# Nanobody variants against a Bacteroides HipA N-terminal domain-containing protein

The target is a HipA N-terminal domain-containing protein from Bacteroides.

Target sequence, possibly one domain of the protein: MRELKIFCNHIYAGLLTEHSKQEYTFCYDDGYFINPSLPAISLTLSKSHQSYTSQYLFPFFTNLLPEGANKKIFCRLCKINEEDYFSILSALEIKDMLRS

Starting nanobody, numbered sequentially rather than by an antibody scheme: EVQLVESGGGLVQPGGSLTLSCAASGSTLEFNIMAWYRQAPGKKRELVAGIQYAGITLYMDSVKGRFTISRDNAKNSVYLQMNSLRAEDTAVYYCTAVYFDYRGRDLYQYWGQGTLVTVSS

Folding the sequences together gives this model.
């Protein structure tokens, strides 16, 4: 089980958890969830629900990752399997979602 | 413009030690990875050691236990402490740094000019 704290505009928004290679959850922090002034981290992970479960890493996160030749370069330098998207996300330090 | 400047290379006897340094100038980028490669005459360039921004390290097998990579994120610098040097460690050592801009999904890789390490009895 691996966890990554997710921040939005430097405010703690919630916890992304890999329970297994086929089980992921994202759960909004209680305070963040109830505060109407704080935005959702994405349209597909809206604050209409506090918790989300998926068999795959949520597309919002995978869409931030390098692809093609760039993925190959990065994964070789970190010795990460190119299909281990959670490890790539963690190694890139993409955990603060700056919303404008 | 980003420039990587290596220093610390030189001539050393077998069993000796050297510290390589590399500083990134011309940028405040927070590099996702900084690493050292080396290239001996007639051989392919090979990854020696790498270090992620958070401090997670990777070493090639032949240098494990002898070399230590570290970084100072405030100075945008990476270091390679090389102990118990052997003739086979003789090579030009290159510093490299990688930045991934997740907004544009662009990966930038920068290279230094290299510093020569010669291990000779």
């Amino acid at each position: 089980m691996r966890e990554l704290k997710i921040f939005c505009n430097h405010i703690y928004a919630g916890l992304l958890t890999e329970h297994s290679k086929q089980e992921y959850t994202f759960c909004y922090d209680d305070g963040y969830f109830i505060n109407p002034s704080l935005p959702a981290i994405s349209l597909t992970l809206s604050k209409s629900h506090q918790s989300y479960t998926s068999q795959y890493l949520f597309p919002f996160f995978t869409n931030l990752l390098p692809e093609g030749a760039n993925k190959k370069i990065f994964c070789r330098l970190c010795k990460i399997n190119e299909e281990d998207y959670f490890s790539i996300l963690s190694a890139l330090e993409i955990k603060d979602m700056l919303r404008s | 413009e980003v420039q990587l400047v290596e220093s610390g290379g030189g001539l050393v006897q077998p069993g000796g030690s050297l510290t390589l340094s590399c500083a990134a100038s011309g940028s405040t980028l927070e590099f996702n990875i900084m690493a050292w490669y080396r290239q001996a005459p007639g051989k392919k360039r090979e990854l020696v050691a790498g270090i992620q921004y958070a401090g997670i390290t990777l070493y090639m097998d032949s240098v494990k236990g002898r070399f230590t990579i570290s970084r100072d994120n405030a100075k945008n610098s990476v270091y390679l402490q090389m102990n118990s040097l052997r003739a086979e460690d003789t090579a030009v050592y290159y510093c490299t740094a990688v930045y991934f801009d997740y907004r544009g999904r662009d990966l930038y890789q920068y290279w230094g000019q290299g510093t020569l390490v010669t291990v000779s009895s």

Every structure and effect on binding here is a computed prediction, presumably a fair guess, and none is measured.

## CDR3 and the target's helical face

What happens when the binder's CDR3 takes R105K and L107N together?

R105 forms a salt bridge with target E67, hydrogen-bonds to the backbone of N63 and rests against L64, while L107 lies on target N70 and F74. Predicted affinity decreases sharply, and the design cannot be placed reliably on the target. Lysine keeps the charge with fewer hydrogen-bond donors, and asparagine makes a hydrophobic contact polar; either could be responsible.

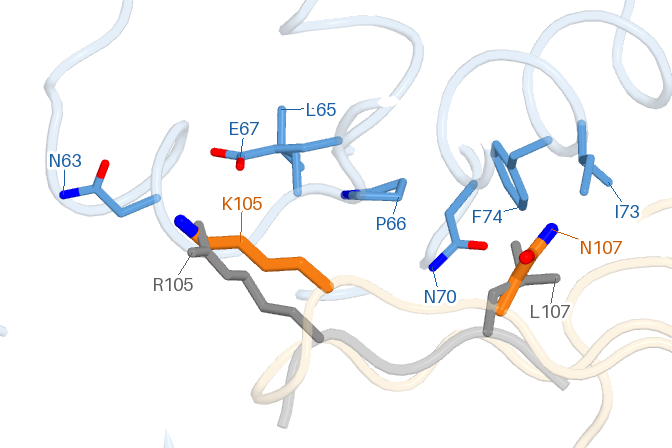
R105K and L107N are laid onto the earlier pose, old side chains gray and new ones orange, with target residues including N63, E67, N70 and F74 in blue. Throughout, dashed lines are the polar contacts of just the one model drawn; the discussion ignores those that don't recur across predictions.

How does L107N fare when paired with F100I?

Binder F100 sits among target L64, L65, P66, L92 and I94, and L107 meets target N70 and F74. This design is a far poorer predicted binder than the start. No dependable pose emerges, perhaps because both swaps remove hydrophobic surface, though their effects cannot be separated.

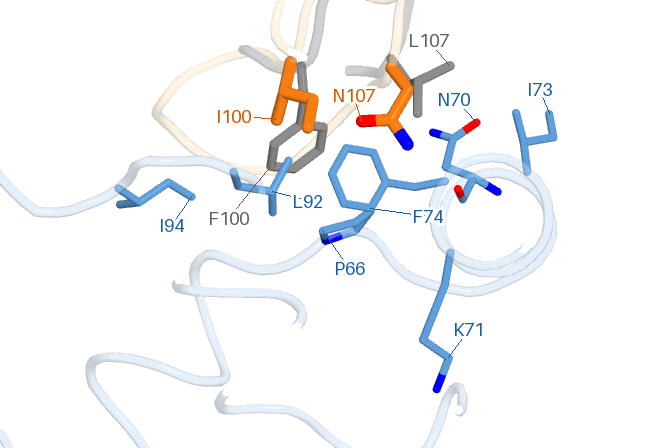
F100I and L107N are overlaid on the earlier pose near target P66, N70, F74, L92 and I94.

What about L107R, together with Y53N in CDR2?

Y53 only grazes target E93, whereas L107 lies against target N70 and F74. The design is inferior to the start by the score, and its placement is uncertain. A charge beside the target's F74 ring may be unwelcome, but Y53N could contribute too.

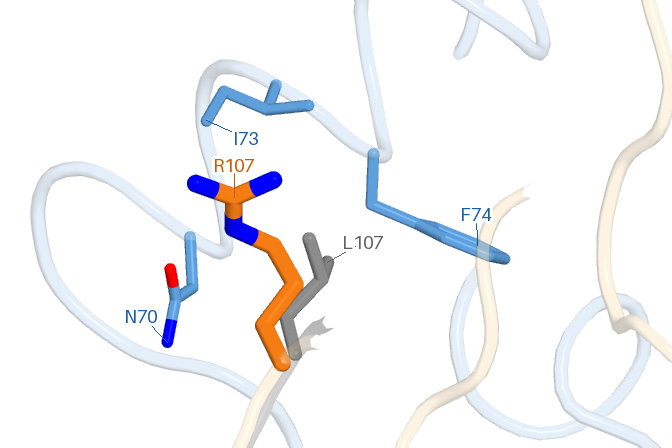
L107R is laid onto the earlier pose beside target N70, I73 and F74.

What does I33F do in CDR1?

I33 touches target F74, L77 and C78, a hydrophobic patch on a helix. Predicted affinity is about unchanged, so the start remains the running best. The new ring keeps L77 and C78, while binder N32 takes over F74 and binder Y53 reaches target E93 and K95. Binder Y37 loses target L77, however, and F100 loses target I94, so gains and losses seem to cancel.

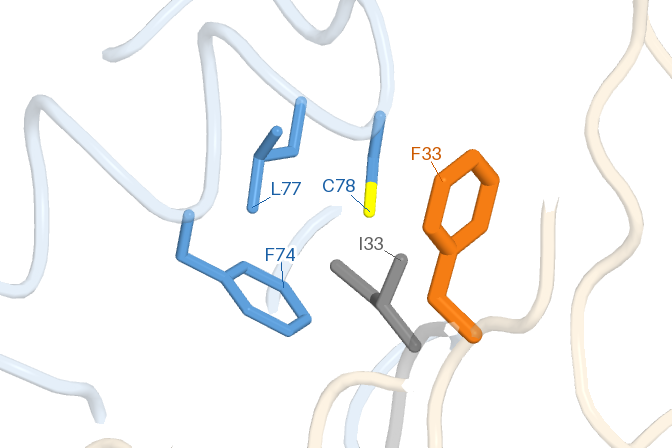
I33F is shown with target F74, L77 and C78.

## Where CDR3 meets the target's loops

What follows from F100P alone?

The F100 ring lies between the target's L64–P66 stretch and its L92 and I94. Predicted affinity decreases greatly, and no trustworthy pose remains. Proline probably cannot fill the ring's space, and its constrained backbone may also reshape CDR3.

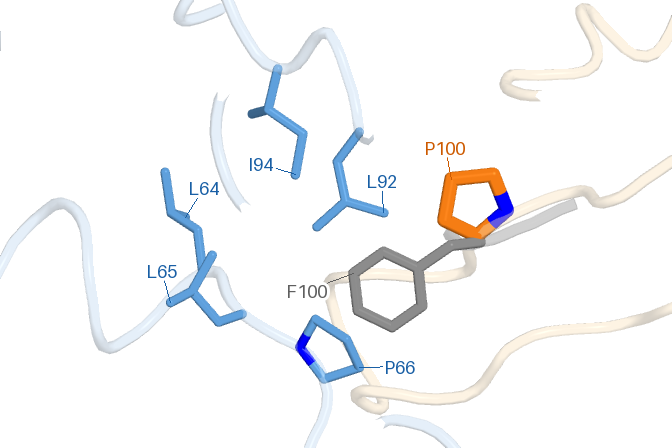
F100P is shown among target L64, L65, P66, L92 and I94.

How does the binder respond to Y102F with R105L?

Y102 touches target L64 and I94 and hydrogen-bonds to the backbone of D96; R105 engages target N63, L64 and E67. The result is a poorer predicted binder than the start, with no clear placement. Both swaps strip polar groups from CDR3, a plausible cost that cannot be assigned to either alone.

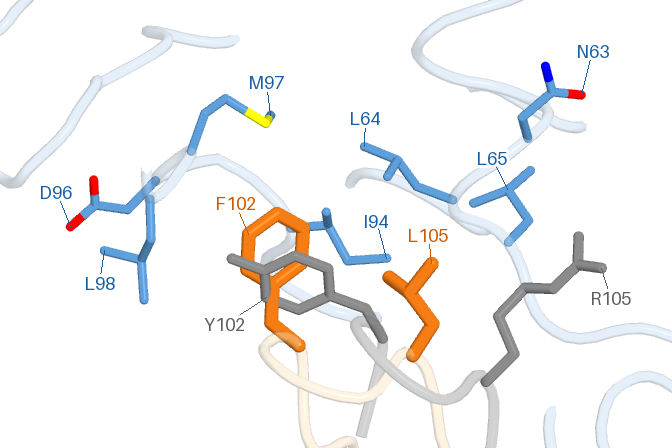
Y102F and R105L appear with target residues including N63, L64, I94 and D96.

What does a hydroxyl change, in F100Y?

F100 makes only nonpolar contacts, with target L64, L65, P66, L92 and I94. Predicted affinity increases greatly, and this design becomes the running best. Y100 keeps all those neighbours and adds hydrogen bonds to the backbone of L64 and L65. Binder R105 also gains a bond to the target's L65 backbone and packs against E67. Tyrosine probably suits this site because it offers a ring to the hydrophobic side chains and a polar tip to the main chain beside them.

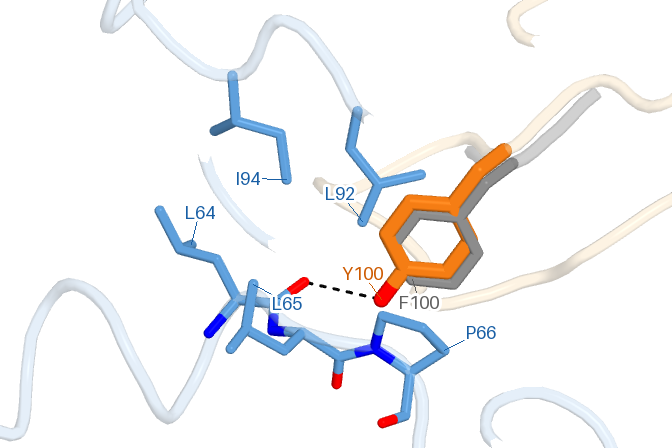
F100Y is shown among target L64, L65, P66, L92 and I94.

With Y100 carried forward, what do Q52V and R105W do?

Q52, in CDR2, touches target C78 and A91. R105 bonds to the backbone of target N63 and L65 and pairs with E67. By the score, this design is far inferior to the running best, and its pose is unresolved. Bulky tryptophan may fit badly at this polar site, or valine may be too short at position 52.

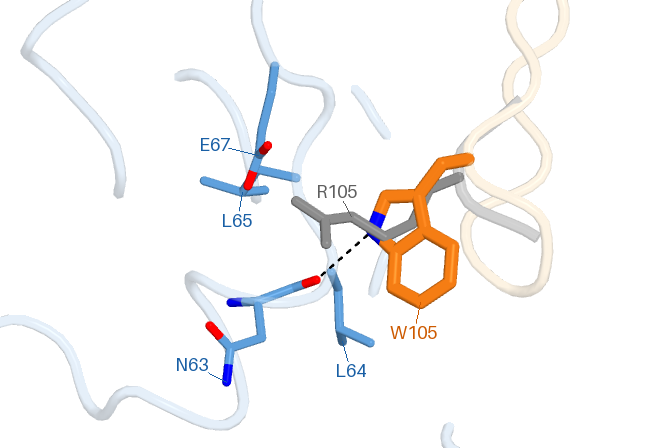
R105W is drawn beside target N63, L64, L65 and E67.

What happens when leucine gives way to its isomer, in L107I?

In the running best, L107 rests on target N70. The swap yields a far poorer predicted binder that cannot be positioned with confidence. Since size and hydrophobicity hardly change, shape is the likely cause: isoleucine branches next to the backbone and may disturb the loop. There are no reliable contacts to confirm this.

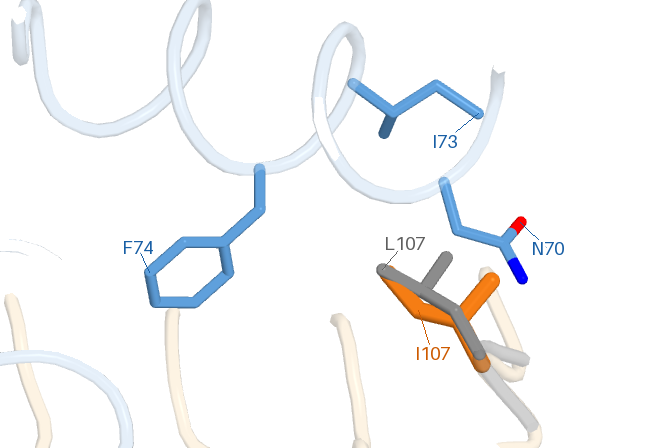
L107I is shown with target N70, I73 and F74.

How do A54H and Y100L fare together?

A54, in CDR2, just brushes target E93. Y100 bonds to the backbone of target L64 and L65 and also touches P66, L92 and I94. Predicted affinity decreases steeply, leaving no credible pose. Leucine lacks both ring and hydroxyl, which makes Y100L the likelier cause, although A54H is not tested separately.

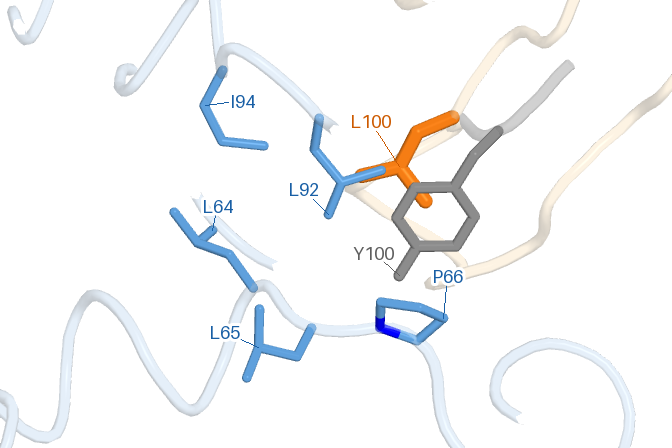
Y100L appears among target L64, L65, P66, L92 and I94.

What is the effect of Y102M by itself?

Y102 lies against target L64 and I94 and bonds to the backbone of D96. The design is far inferior by the score. M102 keeps L64 and reaches target L92, and binder L107 picks up target F74, but position 102 loses both I94 and the D96 bond. A flexible hydrophobic chain apparently cannot stand in for tyrosine's flat ring and polar tip.

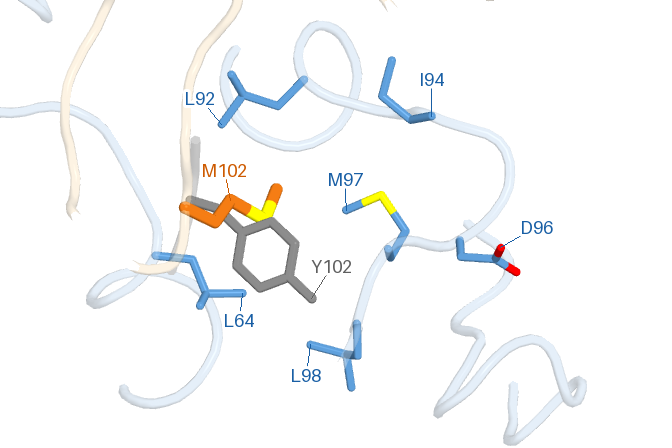
Y102M is drawn with target residues including L64, L92, I94 and D96.

## Around target L77 and C78

What comes of I33V in CDR1 with L58N in CDR2?

I33 covers target F74, L77 and C78, and L58 leans on target C78 and K79. This is a better predicted binder, and both swaps join Y100 in the running best. V33 keeps the same partners, while N58 still touches K79 and adds hydrogen bonds to the backbone of L77 and C78. Binder N32, L47 and Y53 gain target F74, K79 and E93 respectively, though Y100 loses target I94. Asparagine may help by satisfying exposed backbone at the helix end, but neither swap is tested alone.

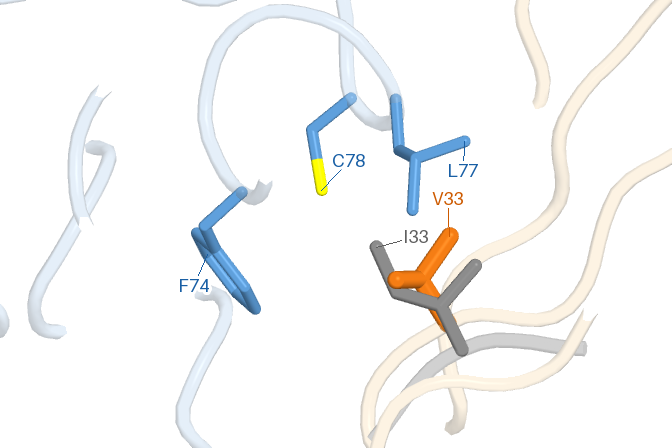
I33V is shown against target F74, L77 and C78.

What does Q52M change?

Q52 sits against target C78 and A91. The design is about level with the running best by the score, and the swap is not kept. M52 adds target I80, but binder N58 loses its bond to C78 and Y53 leaves target E93. The extra packing may simply offset those losses.

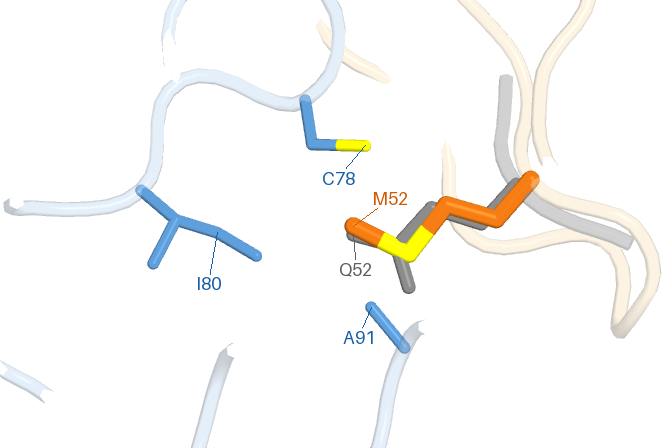
Q52M appears beside target C78, I80 and A91.

How does V98L play out at the base of CDR3?

Binder V98 touches only target L77. Predicted affinity hardly moves, and valine stays. The longer leucine also reaches target I73 and F74, which suggests that there is room here but little reward for filling it.

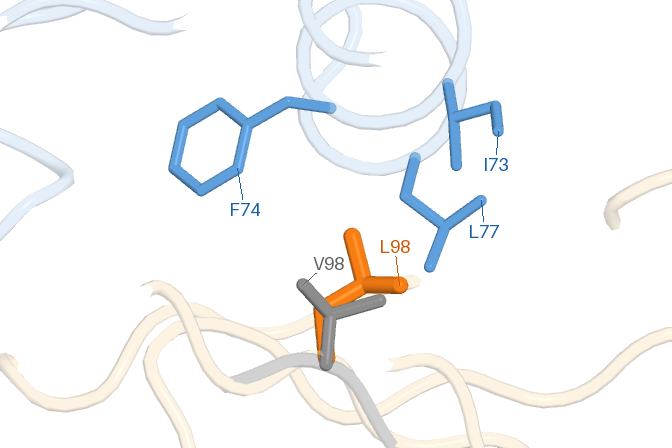
V98L is shown with target I73, F74 and L77.

And V98I, combined with Y53H?

V98 meets target L77, and Y53 now rests on target E93. The design is neither a better nor a poorer predicted binder, so the running best stands. I98 adds target I73 and F74, while H53 and the backbone of binder A54 both hydrogen-bond to E93. The added contacts do not explain the flat result.

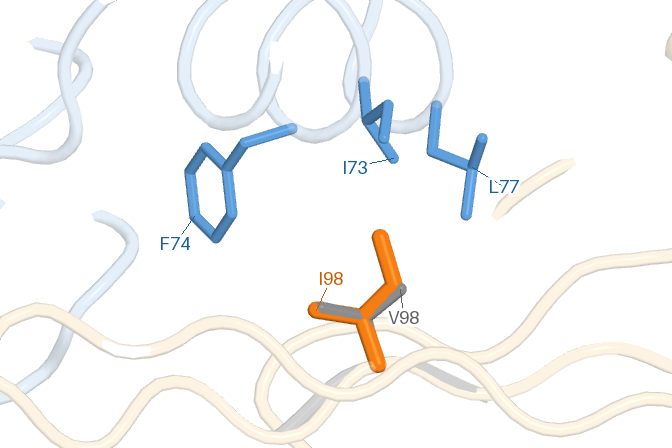
V98I is drawn against target I73, F74 and L77.

## The flanks of CDR3 and CDR2

What does an aromatic ring do, in L107F?

L107 at this point touches target N70, I73 and F74. The design is superior by the score and becomes the running best. F107 keeps those partners and extends to target P66. Binder N32 gains packing with target L92, although L47 loses target K79 and N58 loses its bond to target C78. The broad ring probably bridges the target's loop and helix, without the branch near the backbone that isoleucine brings.

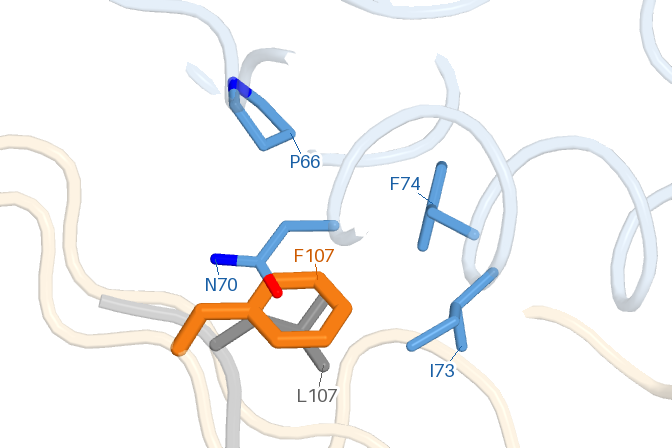
L107F is shown with target P66, N70, I73 and F74.

With F107 in place, what do V98P and R105G bring?

V98 touches target L77, while R105 bonds to the backbone of target N63 and L65 and forms a salt bridge with E67. Predicted affinity decreases, and neither swap is kept. P98 touches target F74 and L77, G105 makes no lasting contact, and binder F107 loses F74. Proline and glycine both alter backbone flexibility, so loop shape may matter alongside the lost bonds.

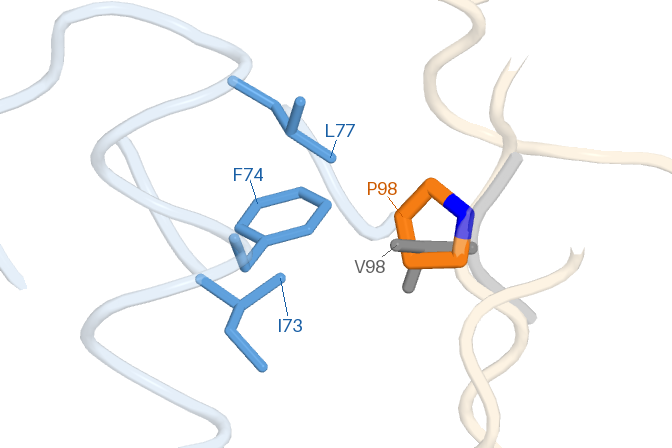
V98P appears with target I73, F74 and L77.

What results from Q52I with R105N?

Q52 lies on target C78 and A91, and R105 holds target N63, L65 and E67. Predicted affinity stays about the same, and the running best is unchanged. I52 keeps only A91, and N105 has no consistent partner. The backbone of binder A54 gains a bond to target E93, while N32 loses target F74. Arginine thus seems less necessary in this design than its contacts suggest, unless Q52I compensates.

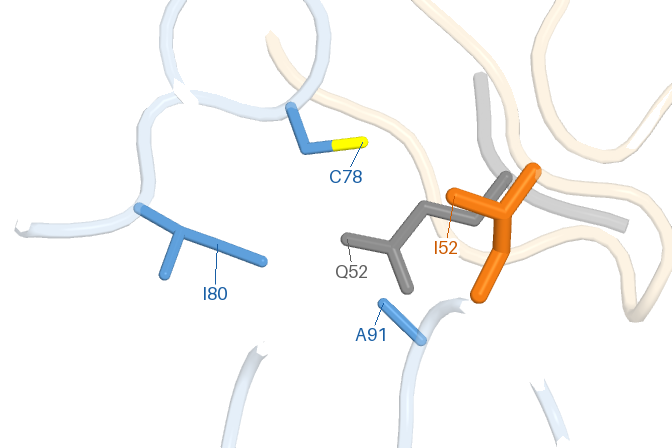
Q52I is shown beside target C78, I80 and A91.

## The whole interface

The best design overall carries I33V, L58N, F100Y and L107F. It is a far better predicted binder than the start, and its interface is modelled with confidence.

Its sequence: EVQLVESGGGLVQPGGSLTLSCAASGSTLEFNVMAWYRQAPGKKRELVAGIQYAGITNYMDSVKGRFTISRDNAKNSVYLQMNSLRAEDTAVYYCTAVYYDYRGRDFYQYWGQGTLVTVSS

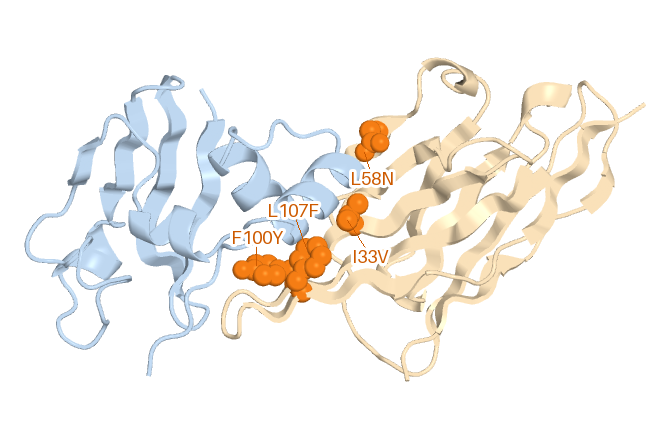
The whole final complex shows the target in pale blue and the binder in pale orange, with side chains that differ from the start as orange spheres.

What does this target want from a binder?

The predictions favor an aromatic CDR3. Tyrosine at binder position 100 packs among target L65, P66, L92 and I94 while bonding to the L64 backbone. Tyrosine at 102 covers target L64 and I94 and bonds to the backbone of D96 and L98. Phenylalanine at 107 spans target P66, N70, I73 and F74.

Along the target's F74–K79 stretch, they favor a small hydrophobic valine at binder position 33 paired with a backbone-bonding asparagine at 58, with framework Y37 and L47 resting on target L77. Binder positions 52, 53 and 98 tolerate some swaps, but extra contacts there bring no predicted gain. Arginine at 105 is a sensible match for target E67, though its own contribution is never isolated.

The predictions argue against proline at 100, methionine at 102 and isoleucine at 107. Less firmly, since the evidence comes from paired swaps, they also disfavor aliphatic side chains at 100, polar or charged ones at 107, and proline at 98 combined with glycine at 105.